Designing a nanobody against acyl carrier protein

The target is acyl carrier protein: MLETDNALGGERERRVKEIVCEILEIDPAEVTEESLFKEDHDADSLRAIEILAALERNFGIVIDQAELSRMVNLAGVHEVVAEASAR

The starting nanobody, numbered sequentially along its chain: DVQLVESGGGVVQPGGSLRLSCVASGYPFSELSYGWYRQAPGKEREKVAHISTKGVAFYADSAKGRFTISRDESKNTVYLQMNSLRPEDTAAYYCRALNYPRGKAYWGQGTLVTVSS

The predicted pose of the binder on its target:
Amino acid sequence: MLETDNALGGERERRVKEIVCEILEIDPAEVTEESLFKEDHDADSLRAIEILAALERNFGIVIDQAELSRMVNLAGVHEVVAEASAR
Amino acid sequence: DVQLVESGGGVVQPGGSLRLSCVASGYPFSELSYGWYRQAPGKEREKVAHISTKGVAFYADSAKGRFTISRDESKNTVYLQMNSLRPEDTAAYYCRALNYPRGKAYWGQGTLVTVSS
């Protein structure tokens, strides 16, 4: 059921982390909510568009491309996904 | 540089209510997102509520329907209204501020909430 997927620390946050880490090729054990994908993990910043598309497909949401500037760490991605899900 | 001061904790009976406050200083309040975490003795710290820079709130399953996070830009303060409190809500509650563009998180010292008869 999709209702439990919006919980903090729940299935959605786990799935978001999986998607992001898979696309950026980051070890999930090494990433924190605040660590920066580019600066701390040497991730390719152009992959943010790929992450946005994957999140839209996996969660059935629409994410404004202006939000790409917030998708710099897991905390930013979680906020963007939660805000899009709440509409 | 961000300083967070929590208050409002105390001892209440089951079914009671408390409002926690977190006053933020040292950085523009509107540019940060905020959350409340809690840690019971012997347990890992867990997320309770979060409010984005756009004022959108979301909650852990344990808090939904009972807790409300809000932010007051005029007072640089984040609140957690806790209703219908249960003994399992007993914990130290921590305010967290996030400056996610800079990859920085800031924590308060915590305020203790005890729910018991």
């Amino acid at each position: 059921m999709l209702e439990t997927d919006n919980a903090l620390g729940g299935e959605r946050e786990r799935r978001v982390k999986e998607i992001v880490c898979e696309i950026l090729e980051i070890d999930p054990a090494e990433v924190t909510e605040e660590s920066l994908f580019k600066e701390d993990h040497d991730a390719d910043s152009l992959r943010a568009i790929e992450i946005l598309a994957a999140l839209e497909r996996n969660f059935g949401i629409v994410i404004d491309q202006a939000e790409l500037s917030r998708m710099v760490n897991l905390a930013g991605v979680h906020e963007v996904v939660a805000e899009a899900s709440a509409r | 540089d961000v300083q967070l001061v929590e208050s409002g904790g105390g001892v209440v009976q089951p079914g009671g209510s408390l409002r926690l406050s977190c006053v933020a200083s040292g950085y523009p309040f509107s540019e940060l997102s905020y959350g409340w975490y809690r840690q019971a003795p012997g347990k890992e710290r867990e997320k309770v509520a979060h409010i984005s820079t756009k004022g959108v709130a979301f909650y852990a399953d344990s808090a939904k329907g009972r807790f409300t996070i809000s932010r007051d830009e005029s007072k640089n303060t984040v609140y957690l209204q806790m209703n219908s409190l249960r003994p399992e809500d007993t914990a130290a509650y921590y305010c967290r501020a996030l400056n996610y563009p800079r990859g920085k998180a800031y924590w308060g010292q915590g305020t203790l909430v005890t729910v018991s008869s």

All structures and binding outcomes here are computed, not measured.

What does H50N+G103H do? It brings a large predicted loss, and the binder cannot be placed reliably. Its CDR2 His50 had rested against the target's Leu8 and hydrogen-bonded to Glu79, while Gly103 in CDR3 lay near the target's Glu34, Leu36 and Asn73. Asparagine may fall short, or histidine may crowd the loop.

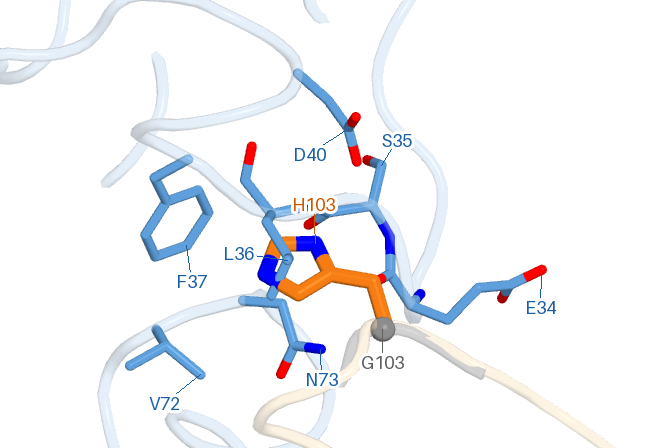
G103H laid onto the earlier pose near the target's Glu34, Leu36 and Asn73, with the old side chain gray, the new orange and target residues blue. The close-ups each come from a single predicted structure, whose polar contacts are dashed; a bond that most other predictions lack is treated as absent in the text.

How does S33Y+R96H fare? Predicted binding is much weaker, with no dependable pose. The substitutions replace the binder's CDR1 Ser33, which hydrogen-bonds to the target's Glu79, and CDR3 Arg96, which forms a salt bridge with the target's Glu33. Tyrosine's bulk or the lost charge could be responsible.

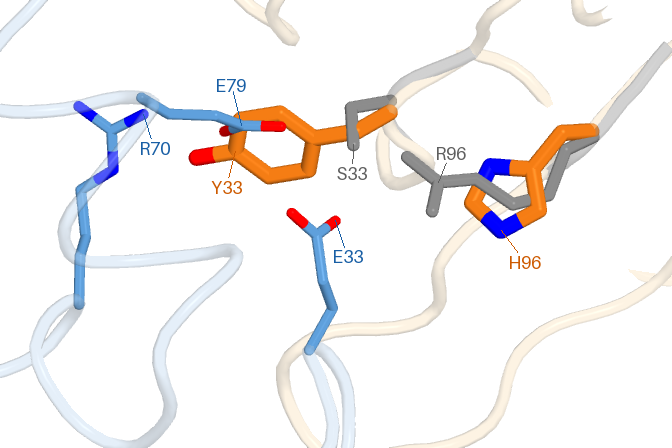
S33Y+R96H laid onto the earlier pose, with the target's Glu33, Arg70 and Glu79.

What comes of T53I+Y100T? A predicted gain, making this the best design so far. The contacts hardly explain it. The binder's Tyr100 lay against the target's Arg70, Gly76 and Glu79 and hydrogen-bonded to Arg70 and Asn73, whereas threonine only skims this patch. CDR2 position 53 remains at the fringe, and the binder's Lys64 now meets the target's Ala7.

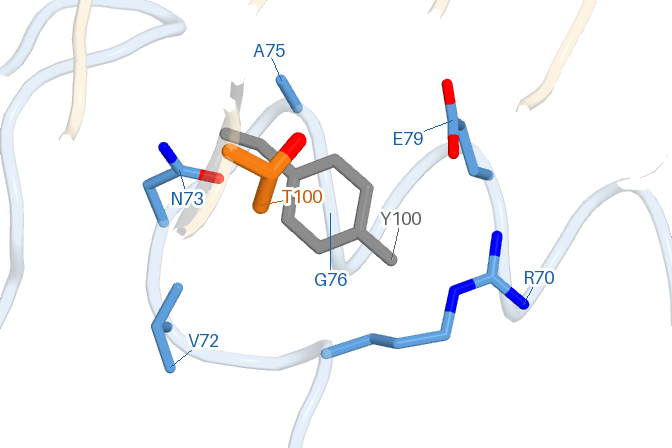
Y100T beside the target's Arg70, Asn73, Gly76 and Glu79.

With those substitutions kept, what about K54F? The predicted effect is strongly negative. The binder's CDR2 Lys54 formed a salt bridge with the target's Glu67 and leaned on Glu83, whereas phenylalanine merely grazes Arg70 and Glu83. Pairing with the acid probably matters more than escaping Arg70's like charge.

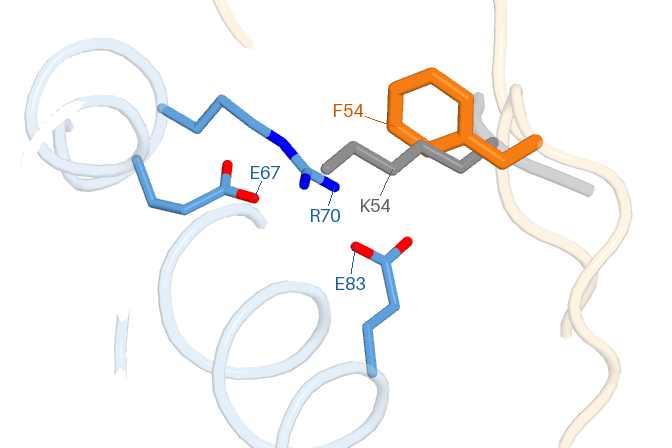
K54F with the target's Glu67, Arg70 and Glu83.

Where does S33K+T100N land? It ranks worse. The binder's Lys33 turns the hydrogen bond with the target's Glu79 into a salt bridge, while Asn100 makes no lasting contact. The pose moves, and framework Lys47 loses the target's Leu8, Glu13 and Glu33, which may outweigh the new charge pair.

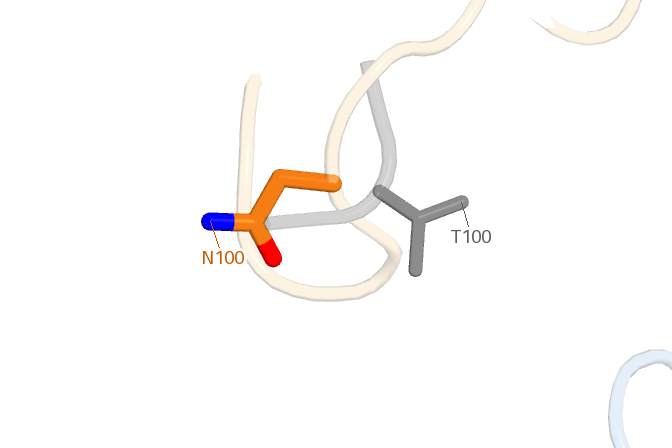
T100N with the old binder laid onto the new pose, and no target residue near enough to draw.

What happens with F58V? It gives a large predicted gain and becomes the best design so far. In CDR2, phenylalanine touched the target's Leu8 and Ala82, and valine keeps only Leu8. The binder's Ser52 now settles against the target's Glu83, and its Ile53 against Arg70, suggesting that the smaller side chain lets the loop seat better.

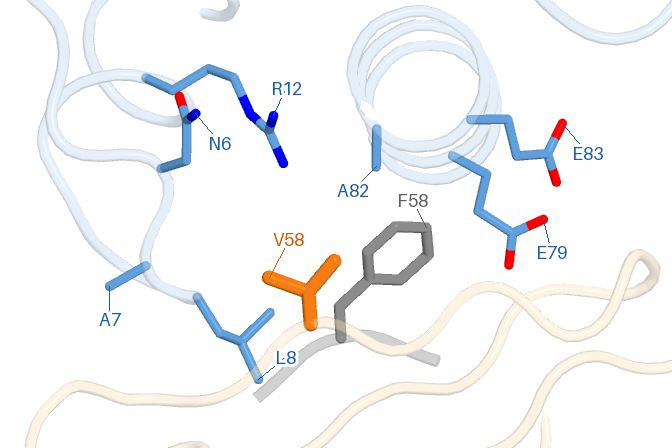
F58V among the target's Leu8, Glu79, Ala82 and Glu83.

What if I53T+T100Y restores the starting residues at those positions? The predicted effect is negative. The binder's Thr53 trades contact with the target's Arg70 for a backbone hydrogen bond to Glu79, and Tyr100 recovers its broad contacts. However, the binder's His50 and Ser52 fit less snugly against Glu79 and Glu83. The Ile53 and Thr100 pair stays, though neither can be credited alone.

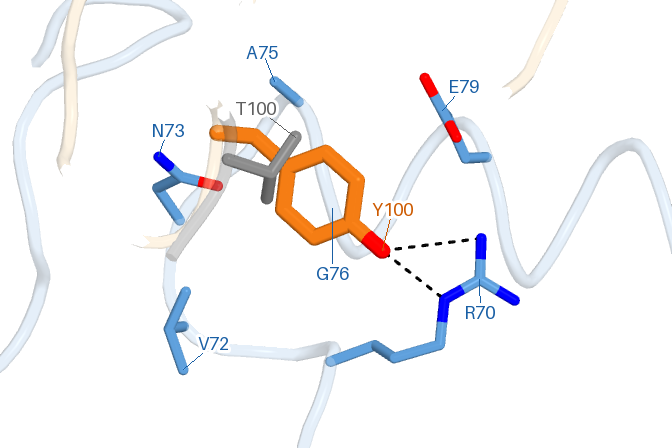
T100Y beside the target's Arg70, Asn73, Gly76 and Glu79.

How does S52D turn out? It is predicted to be highly deleterious, leaving the binder's placement uncertain. Ser52 in CDR2 sits against the target's Glu79 and Glu83 and hydrogen-bonds to the latter. Aspartate there is probably repelled by both.

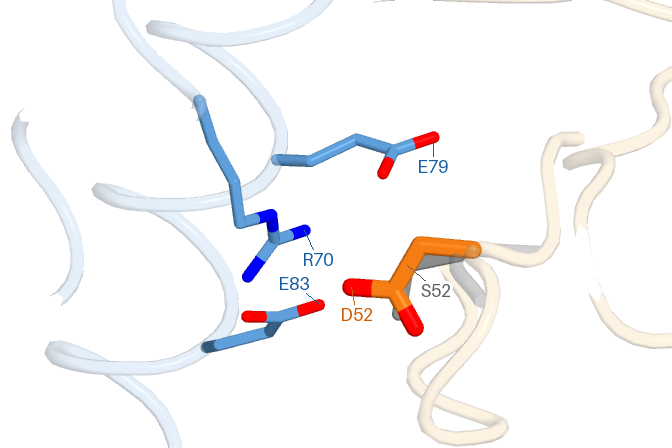
S52D laid onto the earlier pose near the target's Arg70, Glu79 and Glu83.

And S52A+I53A? Predicted binding is weaker. The binder's Ala52 still touches the target's Glu79 but has no hydroxyl to offer Glu83, and Ala53 loses the contact with Arg70. Either trimming could account for the decline.

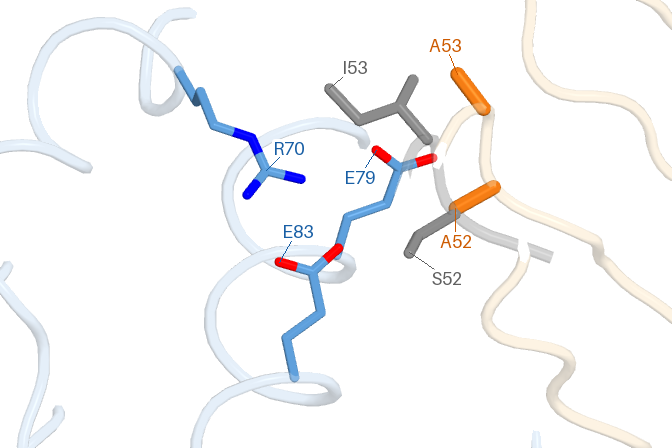
S52A+I53A with the target's Arg70, Glu79 and Glu83.

What does P101Q+A105I do in CDR3? It is predicted to be beneficial and becomes the best design so far. Both of these binder positions had only glancing contacts. Now Gln101 hydrogen-bonds to the target's Ser69, and Ile105 lies against Glu34, bonding to it through the backbone. The binder's Val56 also reaches the target's Ala86, and Arg96 pairs with Glu33 again. The substitutions share the credit.

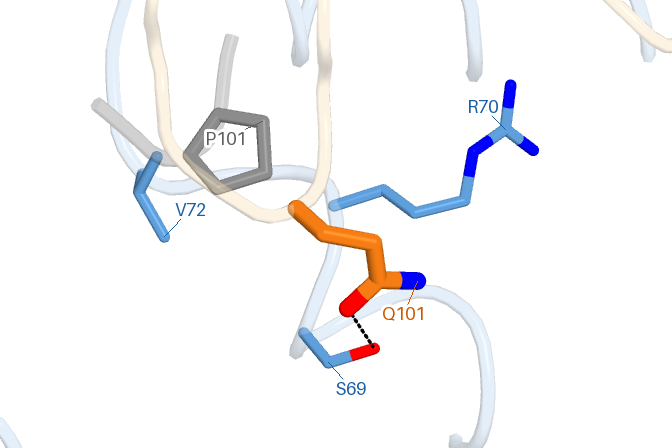
P101Q near the target's Ser69, Arg70 and Val72.

What difference does S52T make? The predicted effect is neutral, so serine stays. Threonine keeps the contacts with the target's Glu79 and Glu83, including the hydrogen bond. A small hydroxyl-bearing side chain appears to suffice.

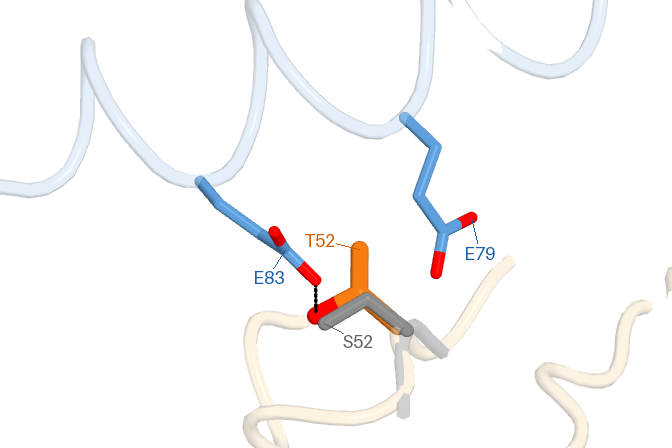
S52T with the target's Glu79 and Glu83.

How does V56L+G103L compare? The predicted loss is large, and no trustworthy pose emerges. The binder's CDR2 Val56 fitted against the target's Glu83 and Ala86, and Gly103 made a backbone hydrogen bond to Asn73. Either leucine might be too big for its site.

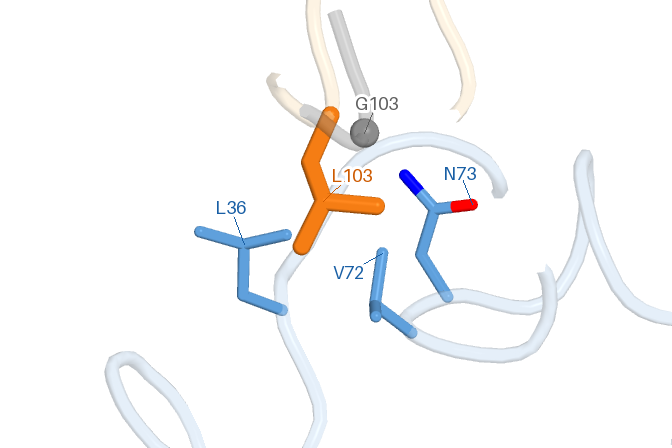
G103L laid onto the earlier pose beside the target's Leu36, Val72 and Asn73.

What about S33D+R102P? This variant ranks far worse and cannot be positioned with confidence. The binder's Asp33 would face the like-charged Glu79 of the target, serine's former partner. Arg102 only brushed the target's Leu36 and Val72, but proline could distort CDR3.

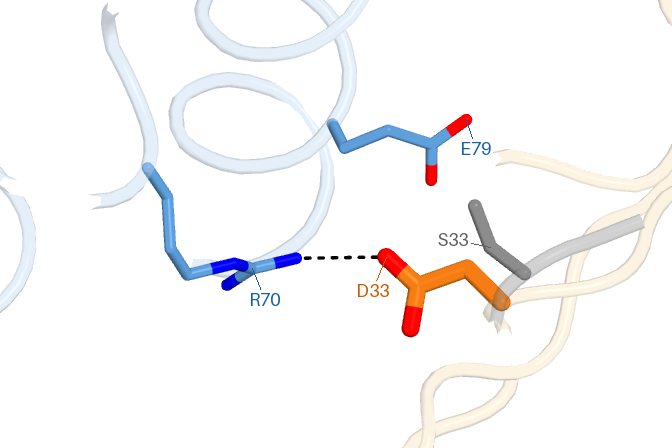
S33D near the target's Arg70 and Glu79.

What follows from S33G? Predicted binding is about the same, and Ser33 is retained. Glycine gives up the hydrogen bond to the target's Glu79, while the binder's Leu98 and Thr100 gain contact with that residue. The bond seems dispensable, perhaps because these neighbors compensate.

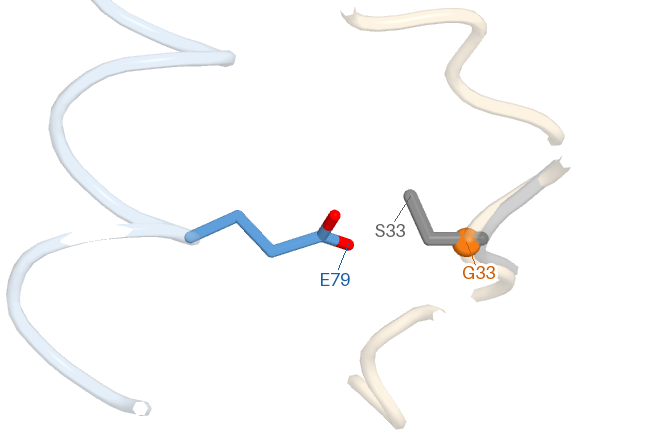
S33G beside the target's Glu79.

How does K54R+L98M rank? Worse than the best design so far. The binder's Arg54 keeps the salt bridges lysine now makes with the target's Glu67 and Glu83, but lies near Arg87 as well as Arg70. In CDR3, Met98 adds the target's Glu79 to leucine's contact with Ala75, yet the loop loses its bonds to Glu33, Ser69 and Asn73. Added repulsion or a disturbed loop could explain the result.

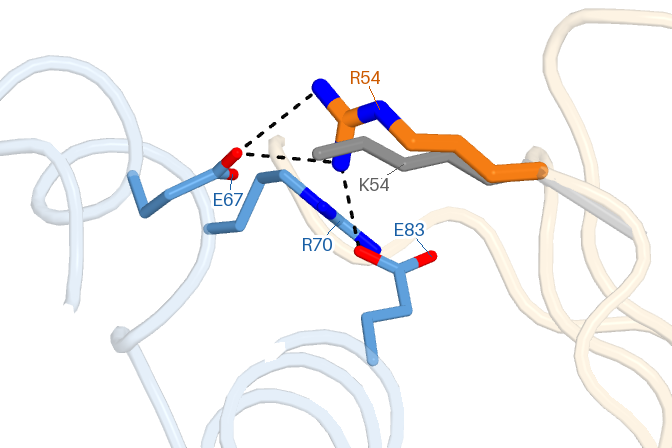
K54R with the target's Glu67, Arg70 and Glu83.

What is the effect of S33T+H50R? A large predicted loss. The binder's Arg50 keeps the target's Leu8 and forms salt bridges with Glu13 and Glu79, but approaches the positive Arg12. Meanwhile its Thr33 touches Glu79 without serine's hydrogen bond, and Ser52 and Ile53 lose their hold on that residue. The new charge pairs may come at the expense of fit.

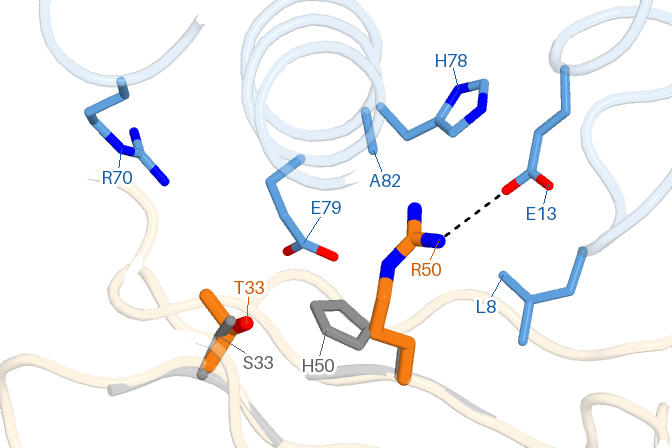
S33T+H50R with the target's Leu8, Glu13 and Glu79.

Where does S52D+V58A lead? Predicted binding is far weaker, with no reliable pose. Aspartate again faces the target's Glu79 and Glu83, and alanine shortens the binder side chain that met Leu8. Since S52D alone ranked far worse on an earlier design, this says little about Ala58.

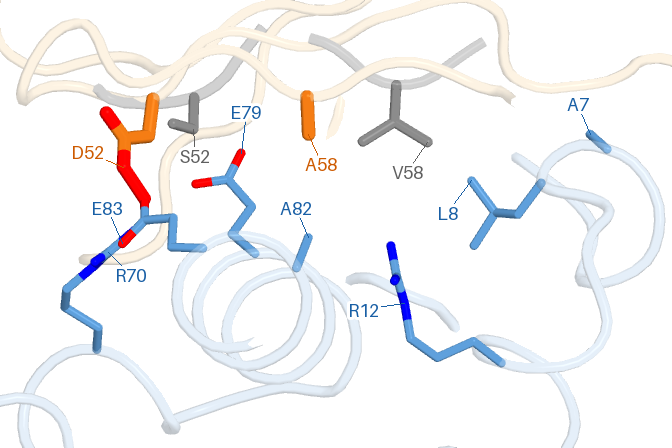
S52D+V58A laid onto the earlier pose near the target's Leu8, Glu79 and Glu83.

How about S33T+R102I? The predicted effect is negative, although the binder's Thr33 keeps the hydrogen bond to the target's Glu79 and Ile102 stays as peripheral as arginine was. The pose shifts, taking the binder's His50 from the target's Leu8 toward Glu83 and breaking Lys47's salt bridges. The local contacts do not show why.

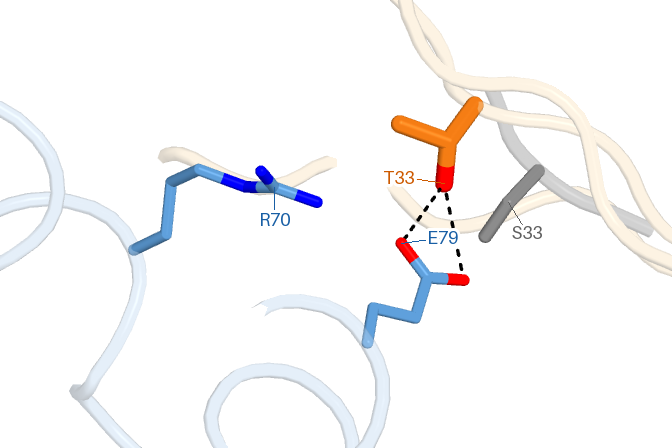
S33T with the target's Arg70 and Glu79.

What does Q101R change? It is predicted to be neutral, so glutamine stays. Arginine preserves the hydrogen bond to the target's Ser69 and also lies against Arg70. Either long polar side chain seems acceptable.

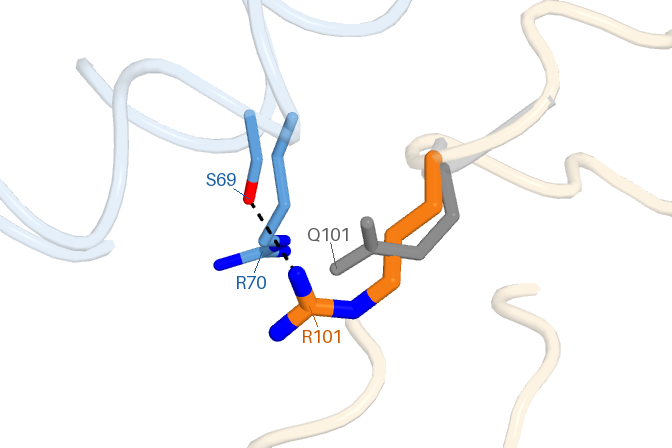
Q101R beside the target's Ser69 and Arg70.

The best design overall carries T53I+F58V+Y100T+P101Q+A105I and ranks far better than the start, with a confidently predicted interface: DVQLVESGGGVVQPGGSLRLSCVASGYPFSELSYGWYRQAPGKEREKVAHISIKGVAVYADSAKGRFTISRDESKNTVYLQMNSLRPEDTAAYYCRALNTQRGKIYWGQGTLVTVSS

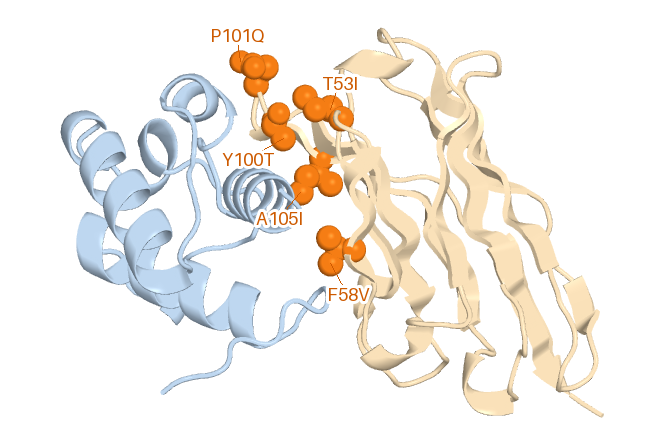
The final complex, with the target pale blue, the binder pale orange and side chains that differ from the start as orange spheres.

So what does this target want from a binder? The predictions favor a compact CDR2 along its acidic helix: serine or threonine at binder position 52 for the target's Glu79 and Glu83, lysine at 54 for Glu67 and Glu83, and valine rather than phenylalanine at 58 against Leu8. The binder's His50 spans the target's Leu8 and Glu79, Val56 meets Glu83 and Ala86, and Tyr59 bonds backbone to backbone with Leu8. Its Lys47 and Arg96 supply positive charge to the target's Glu13 and Glu33 region.

The predictions also favor the binder's Ile53 together with Thr100 near the target's Arg70, and a long polar residue at 101 for Ser69 together with Ile105 against Glu34. They argue against an acid at binder position 52 or phenylalanine at 54. Variants that replace His50 or Gly103, or put anything larger than serine at 33, all rank worse, though always with a second substitution present. Extra contacts or salt bridges are no guarantee of a predicted gain, and overall fit appears to count for more.